The target is an IclR family transcriptional regulator domain-containing protein from an unclassified Rhodococcus.

Target sequence: MLQAGDRHPLGIGAAGLALLAAVPRNVAASLIAANEAEIRRRYPQITRAYLLDKYDETRQNGFALNQGMVVQDSWGIAVVVPDAMGEPTLSLSIAAVASRMTPERQPRLVSILREEARRINNQIKA

Starting nanobody, numbered sequentially along the chain: QVQLVESGGGLVQTGGSLRLSCAASGRTSGKYIVGWFRQAPGKEREFVSSISLSGGNTFYANSVKGRFTISRDNAKNTVYLQMNSLKAEDTAVYYCAAYRIPSESPAVGRLKLYWGQGTQVTVSS

Predicted structure:
């Protein structure tokens, strides 16, 4: 479920993690560093190393997964929506309880997100 | 809101040096980084180097480490890329980019990206 108004430093939620993973690794490290003070203050257990590990995982998998790091038992899954020029400026996510976000269901959720991303891109091009 | 102007490109021989400048104008408050990217003909744009607003965090692509140095002058709101020991493989259009993001990442995330127009660097044998 998408929820407007939830605000985190880049990379903390699935939507932001998807965006982070869509830029080169050194740029991602710079973005993490730029937000480090806020991350340390609000999410003291989330380290730079953790975020870079999630970056690598996200690039390998082709989608971002947040396994309850923001809200316990609330998982997020997200993909990037490239703009008309191919830049990773927007991401889409689904939030659900962990029991609805199993490894067996993740490919279907990714497919749904990618289908919606194609619809958004088609509307921008129209 | 941010405009970026690159300068300092040109023709140089292998082993030579150039210094690129990226001058930013407009509203620069808030968090962002400045990065250098390059694009050779027929190739994808690739990351070269980046520096945080404070100047304390610098990053380099492996292909340029030890040869290129990124720095900033806060008084001039300008980022520099010092390119030494240039190789033919460094020939490209060099773009300055600024990544301005909010500190928030909602369920629908956004990343603001600004590009300059580019400056040509040509390294000849």
């Amino acid at each position: 479920m998408l929820q407007a108004g939830d605000r985190h430093p880049l990379g903390i939620g699935a939507a932001g993690l998807a965006l982070l993973a869509a830029v080169p690794r050194n740029v991602a490290a710079s973005l993490i560093a730029a937000n480090e003070a806020e991350i340390r203050r609000r999410y003291p257990q989330i380290t730079r190393a953790y975020l870079l590990d999630k970056y690598d995982e996200t690039r390998q998998n082709g989608f971002a997964l947040n396994q309850g790091m923001v809200v316990q038992d609330s998982w997020g899954i997200a993909v990037v929506v490239p703009d008309a020029m191919g830049e990773p400026t927007l991401s889409l996510s689904i939030a659900a309880v962990a029991s609805r976000m199993t490894p067996e269901r993740q490919p279907r959720l990714v497919s749904i997100l990618r289908e919606e991303a194609r619809r958004i891109n088609n509307q921008i091009k129209a | 809101q941010v405009q970026l102007v690159e300068s300092g490109g040109g023709l140089v021989q292998t082993g030579g040096s150039l210094r690129l400048s990226c001058a930013a104008s407009g509203r620069t408050s808030g968090k962002y980084i400045v990065g250098w990217f390059r694009q050779a003909p027929g190739k994808e744009r690739e990351f070269v180097s980046s520096i945080s607003l404070s100047g304390g965090n610098t990053f380099y692509a492996n292909s340029v480490k030890g040869r290129f140095t990124i720095s900033r002058d806060n008084a001039k709101n300008t980022v520099y890329l010092q390119m030494n020991s240039l190789k033919a493989e460094d020939t490209a259009v060099y773009y300055c980019a600024a990544y301005r993001i909010p500190s928030e990442s909602p369920a629908v995330g956004r990343l603001k990206l600004y590009w300059g127009q580019g400056t040509q660097v040509t390294v000849s044998s």

All structures and effects on binding described here are computed predictions, not measurements.

The first step changes the binder from N to R at position 57 and from E to D at position 104, and the modelled interface deteriorates. In the starting design, which remains the reference, N57 of CDR2 rests on target A33, while E104 of CDR3 only grazes target R7, H8 and P9. The variant cannot be placed reliably on the target, and neither edit can be blamed alone.

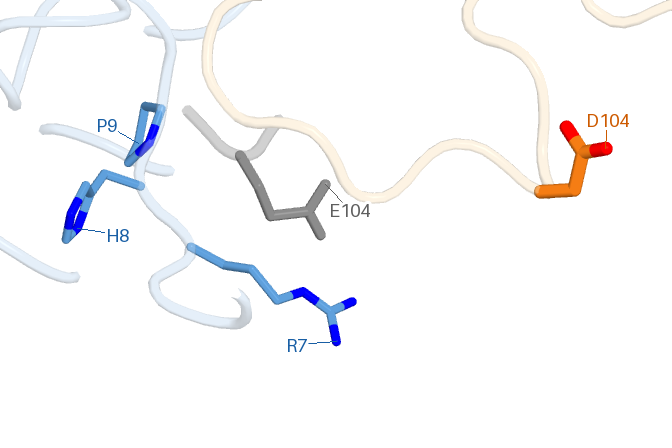
E to D at position 104, overlaid on the earlier pose near target R7, H8 and P9, with the old side chain gray, the new one orange and target residues blue. The close-ups each come from a single predicted structure, whose polar contacts are dashed; only those that persist from model to model count as bonds in the text.

Changing R to L at position 110 is predicted to be deleterious. The CDR3 arginine lies against target L90. Leucine might seem a natural partner for that residue, but the variant has no dependable pose to explain its result.

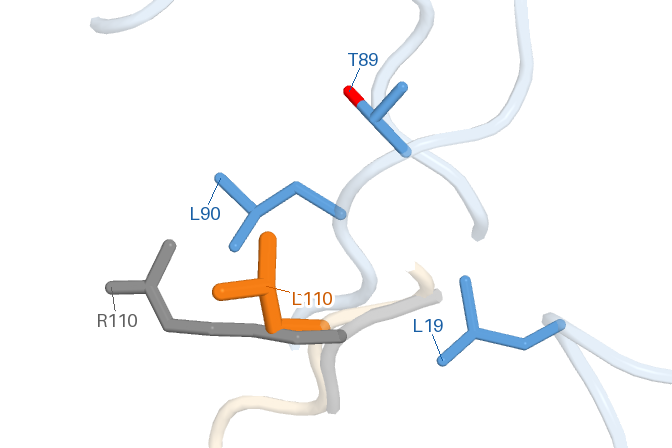
R to L at position 110, with target L19, T89 and L90.

With F to H at position 59, predicted affinity is lower. This CDR2 ring covers A29 and S30 on a target helix. Histidine is smaller and more polar, so it may cover that surface less well, though its placement is uncertain.

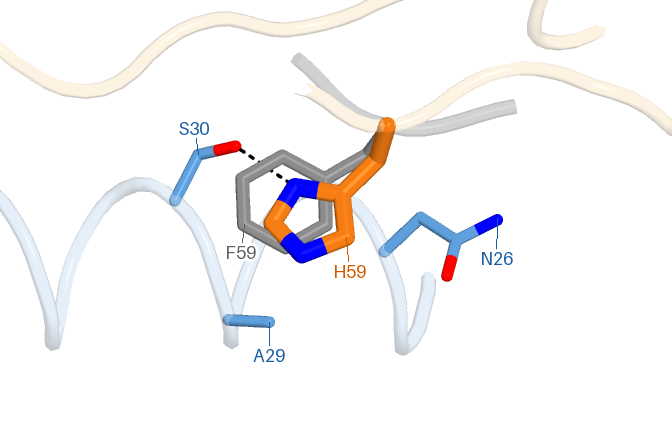
F to H at position 59, with target N26, A29 and S30.

The edit S to E at position 50 is predicted to diminish binding. The CDR2 serine forms a hydrogen bond with target S30. No reliable complex emerges with glutamate, whose length and charge may be hard to accommodate so near the helix.

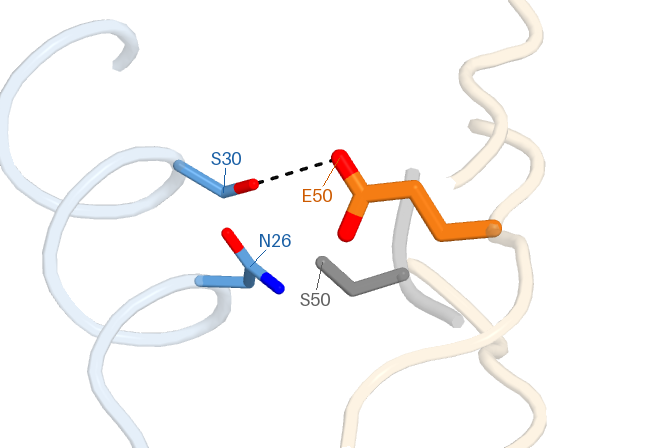
S to E at position 50, with target N26 and S30.

A step from F to L at position 59 is inferior by the score, again without a trustworthy pose. Leucine keeps the hydrophobic character but lacks the flat ring, suggesting that shape also matters over target A29 and S30.

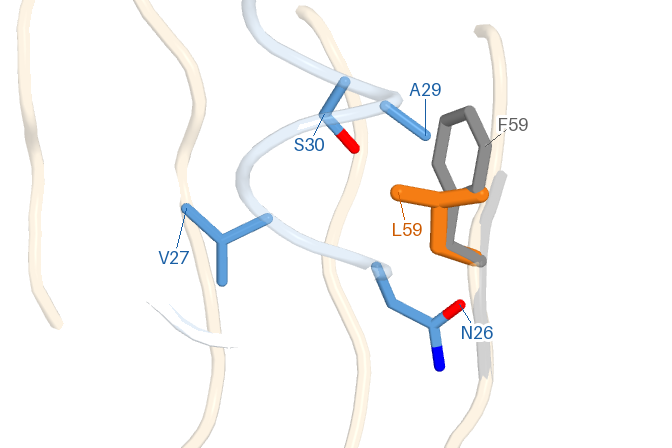
F to L at position 59, overlaid on the earlier pose near target N26, V27, A29 and S30.

Pairing S to P at position 105 with G to P at position 109 is predicted to be deleterious. In CDR3, S105 has no lasting target contact, whereas G109 bonds backbone to backbone with S91 of a target strand. Proline lacks an amide hydrogen and restricts the backbone, so it could disrupt this pairing. However, the variant's pose is unresolved and the edits are not tested separately.

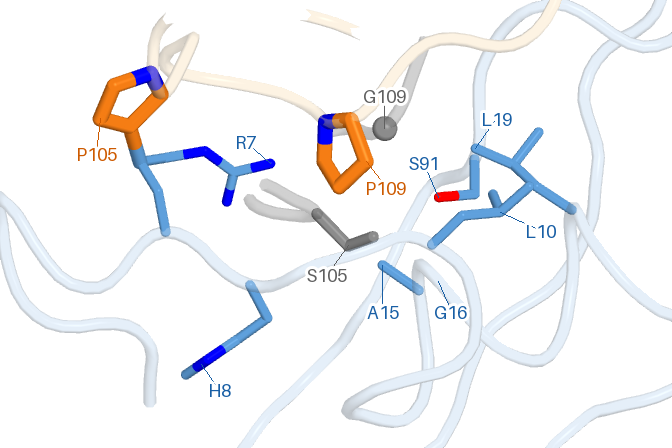
S to P at position 105 and G to P at position 109, with target residues including H8, L19 and S91.

With L to F at position 113, the modelled interface improves greatly. The CDR3 leucine only brushes target E87, but phenylalanine settles against target V23 and V27. Binder Y99 also gains a hydrogen bond to target S30 and contact with L31, while binder A107 loses a hydrogen bond to target S93. The larger ring plausibly reaches a hydrophobic patch that leucine misses. This design becomes the reference.

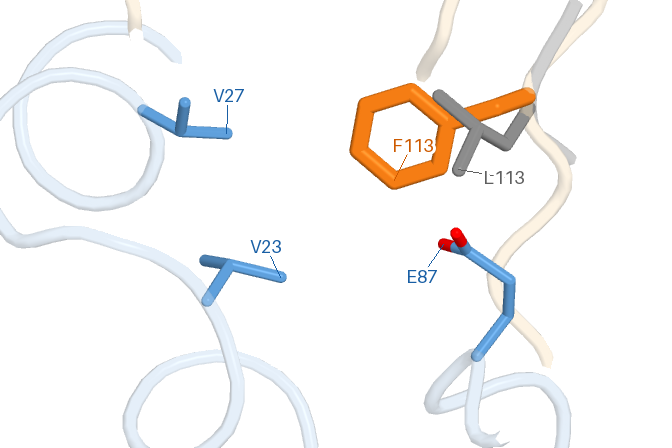
L to F at position 113, with target V23, V27 and E87.

After L to G at position 111, predicted affinity is far lower. This CDR3 leucine meets target L19 with its side chain and pairs with target T89 through its backbone. Glycine yields no credible pose, perhaps because it both removes a hydrophobic anchor and loosens the paired segment.

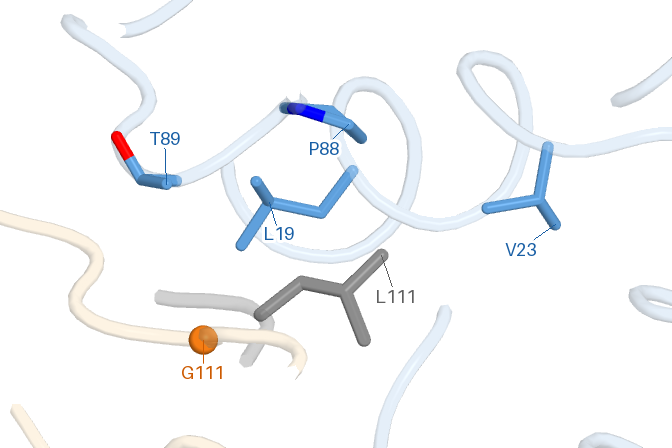
L to G at position 111, with target L19, V23, P88 and T89.

Changing F to W at position 59 is predicted to diminish binding. Tryptophan keeps the contacts with target S30 and A33 but gives up A29. Binder N57 also loses its hydrogen bond to the backbone of target A33, and binder I101 parts from target L31. Taken with histidine and leucine, this suggests a preference for a nonpolar ring of phenylalanine's size.

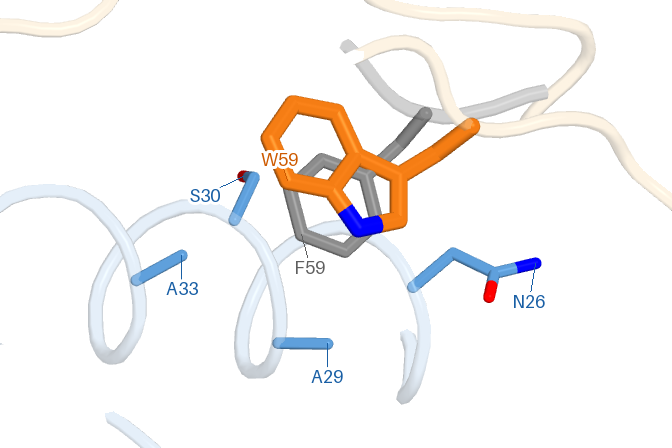
F to W at position 59, with target N26, A29, S30 and A33.

Combining I to L at position 101 with R to L at position 110 is predicted to be neutral. In CDR3, L101 retains target L10 and L31 and adds N35, while L110 only skims target L90, where arginine had nestled. The hydrogen bond from binder N57 to target A33 also disappears. Neither edit is kept.

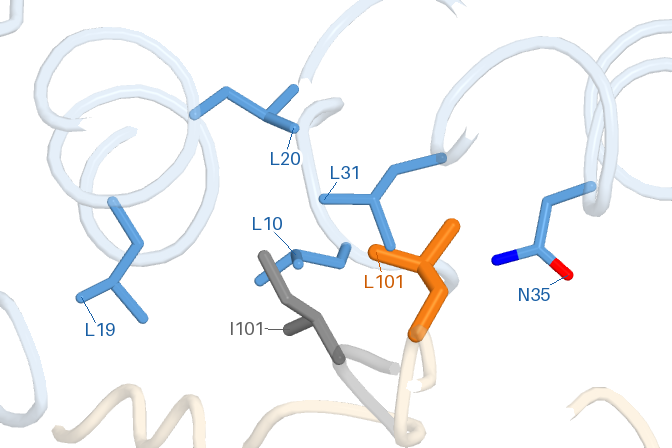
I to L at position 101, with target L10, L19, L20, L31 and N35.

The edit N to S at position 57 leaves predicted affinity about the same. The shorter serine loses the hydrogen bond to the backbone of target A33 and finds no steady partner, so that bond appears to contribute little. The reference stands.

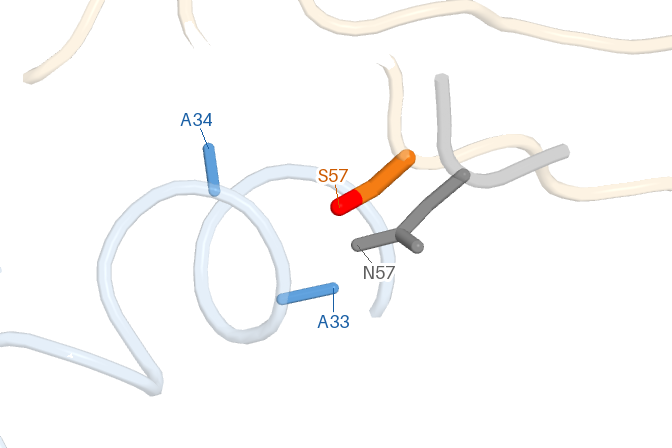
N to S at position 57, with target A33 and A34.

Together, I to V at position 33 and S to V at position 52 are predicted to be beneficial. In CDR1, V33 keeps target S30 and L31 but releases A34. In CDR2, V52 sits against target S30 and A34, where serine had only grazed A34. Better nonpolar coverage of the helix may outweigh the loss of binder N57's hydrogen bond and of binder S103's contact with target R7. The credit belongs to the pair, and both enter the reference.

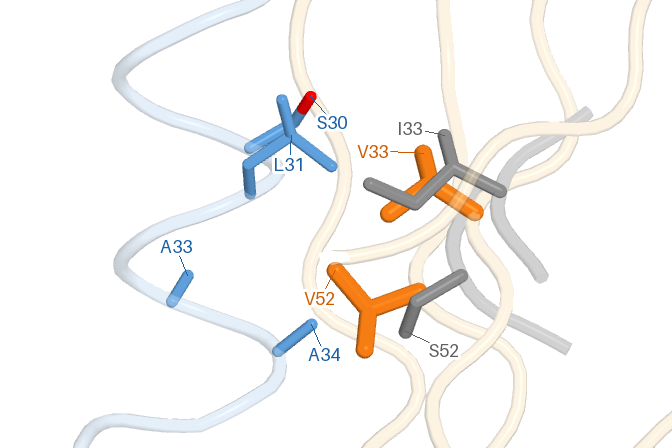
I to V at position 33 and S to V at position 52, with target S30, L31, A33 and A34.

Made alone, I to L at position 101 is about equal by the score. Leucine adds target L19 and L20 to L31 but leaves L10. Elsewhere, binder P106 meets target H8, and binder Y99 loses its bond to target S30. The isomers seem to trade comparable contacts, and isoleucine stays.

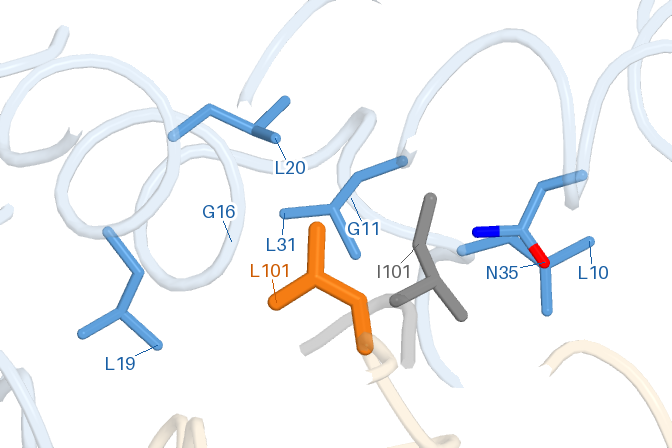
I to L at position 101, with target residues including L10, L19, L20 and L31.

The edit P to S at position 102 is predicted to boost binding. Neither residue holds a steady contact with the target, but binder I101 now reaches target L20, and binder A107 regains its hydrogen bond to target S93. The effect is probably indirect: removing proline's constraint may let CDR3 seat more closely. S102 is carried into the reference.

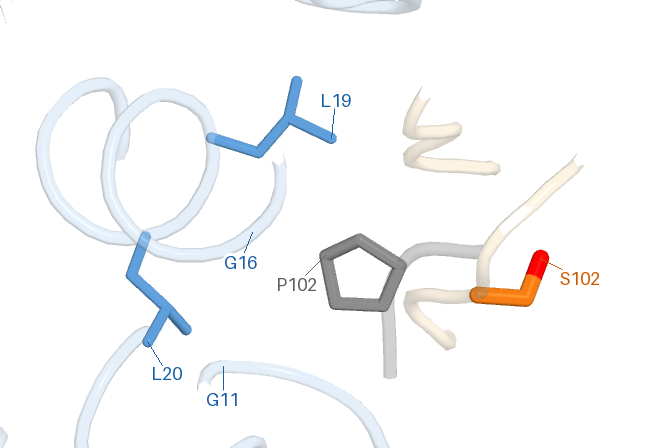
P to S at position 102, with target G11, G16, L19 and L20.

On changing Y to G at position 99, the modelled interface deteriorates. The CDR3 tyrosine lies on target V27 and L31 and hydrogen bonds to S30, whereas glycine scarcely reaches L31. Binder I101 loses target L31 as well. Binder S50 picks up a bond to target S30, which apparently cannot make up for the missing ring.

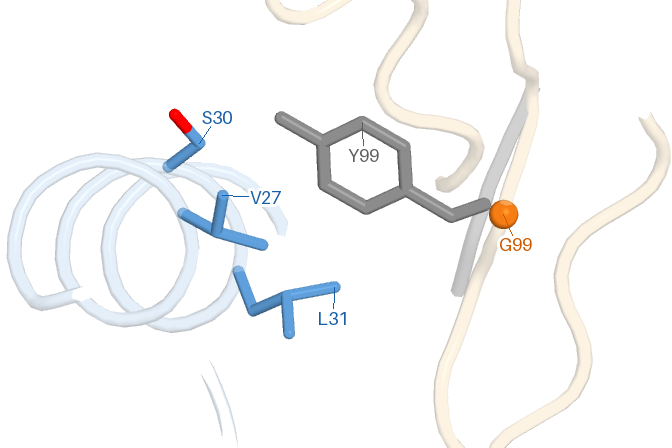
Y to G at position 99, with target V27, S30 and L31.

A step combining S to L at position 50 and S to T at position 103 is inferior by the score. Binder L50 reaches target V27 while framework F47 loses it, which suggests competition for space. In CDR3, T103 lacks serine's backbone hydrogen bond to target R7. Binder A107 also loses a bond to target S93 and binder R110 leaves target L90, although binder L111 gains packing against target T89. Either edit could be responsible.

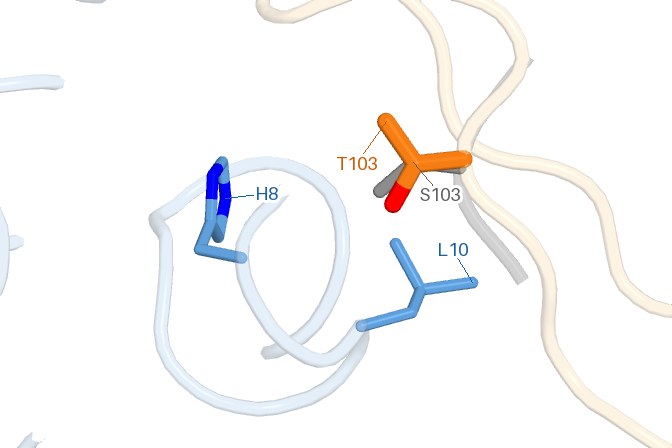
S to T at position 103, with target H8 and L10.

On the current reference, R to L at position 110 is predicted to be neutral and is not kept. Arginine's contact with target L90 gives way to glancing contacts with L19, T89 and L90. The same edit is unfavorable in the starting design, so the interface may now depend less on this side chain.

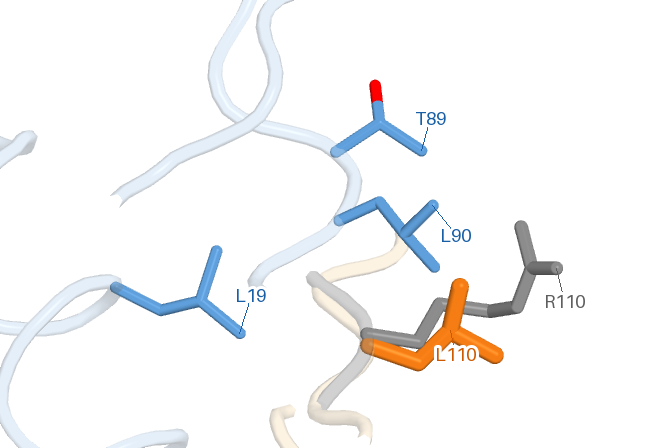
R to L at position 110, with target L19, T89 and L90.

With V to S at position 33 and F to I at position 113, predicted affinity is essentially unchanged. Binder S33 only grazes target S30 and loses L31. Binder F113 is by now only in light contact with target V27, and isoleucine has no steady partner. Contacts also shift along CDR3: V108 replaces R110 against target L90, and L111 trades target L19 for T89. This rearrangement may offset the losses, and the reference is retained.

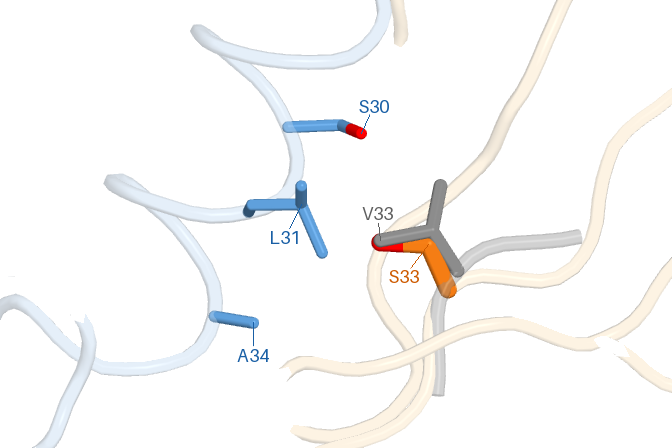
V to S at position 33, with target S30, L31 and A34.

The best design carries I to V at position 33, S to V at position 52, P to S at position 102 and L to F at position 113. It is far superior to the start by the score, and its interface is predicted with confidence.

Final sequence: QVQLVESGGGLVQTGGSLRLSCAASGRTSGKYVVGWFRQAPGKEREFVSSIVLSGGNTFYANSVKGRFTISRDNAKNTVYLQMNSLKAEDTAVYYCAAYRISSESPAVGRLKFYWGQGTQVTVSS

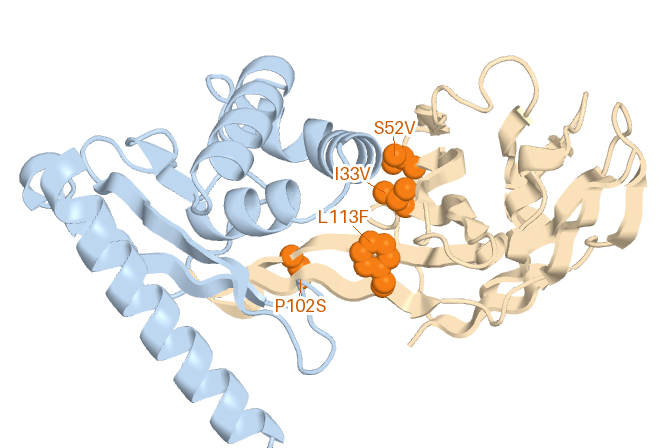
The whole final complex, with the target pale blue, the binder pale orange and side chains that differ from the start as orange spheres.

The predictions favor a binder that both covers the target helix around V27 to A34 and pairs with the target backbone from T89 to S93. On the helix, they favor phenylalanine at binder position 59 and tyrosine at 99, which offers a ring for packing and a hydroxyl for hydrogen bonding. Framework F37 and F47 rest on target V27, and compact valines at binder positions 33 and 52 help as a pair. Phenylalanine is strongly preferred to leucine at 113, although the later design tolerates isoleucine there alongside serine at 33.

Along the strand, the modelled interface rests on the backbones of binder A107, G109 and L111, with L111 also supplying a hydrophobic side chain. Either isoleucine or leucine at 101 suits the target's cluster of leucines, and serine is preferred to proline at 102. The predictions argue against glycine at 99 or 111, histidine, leucine or tryptophan at 59, and glutamate at 50. Leucine at 50 and proline at 109 are also suspect, though each is tested only alongside another edit.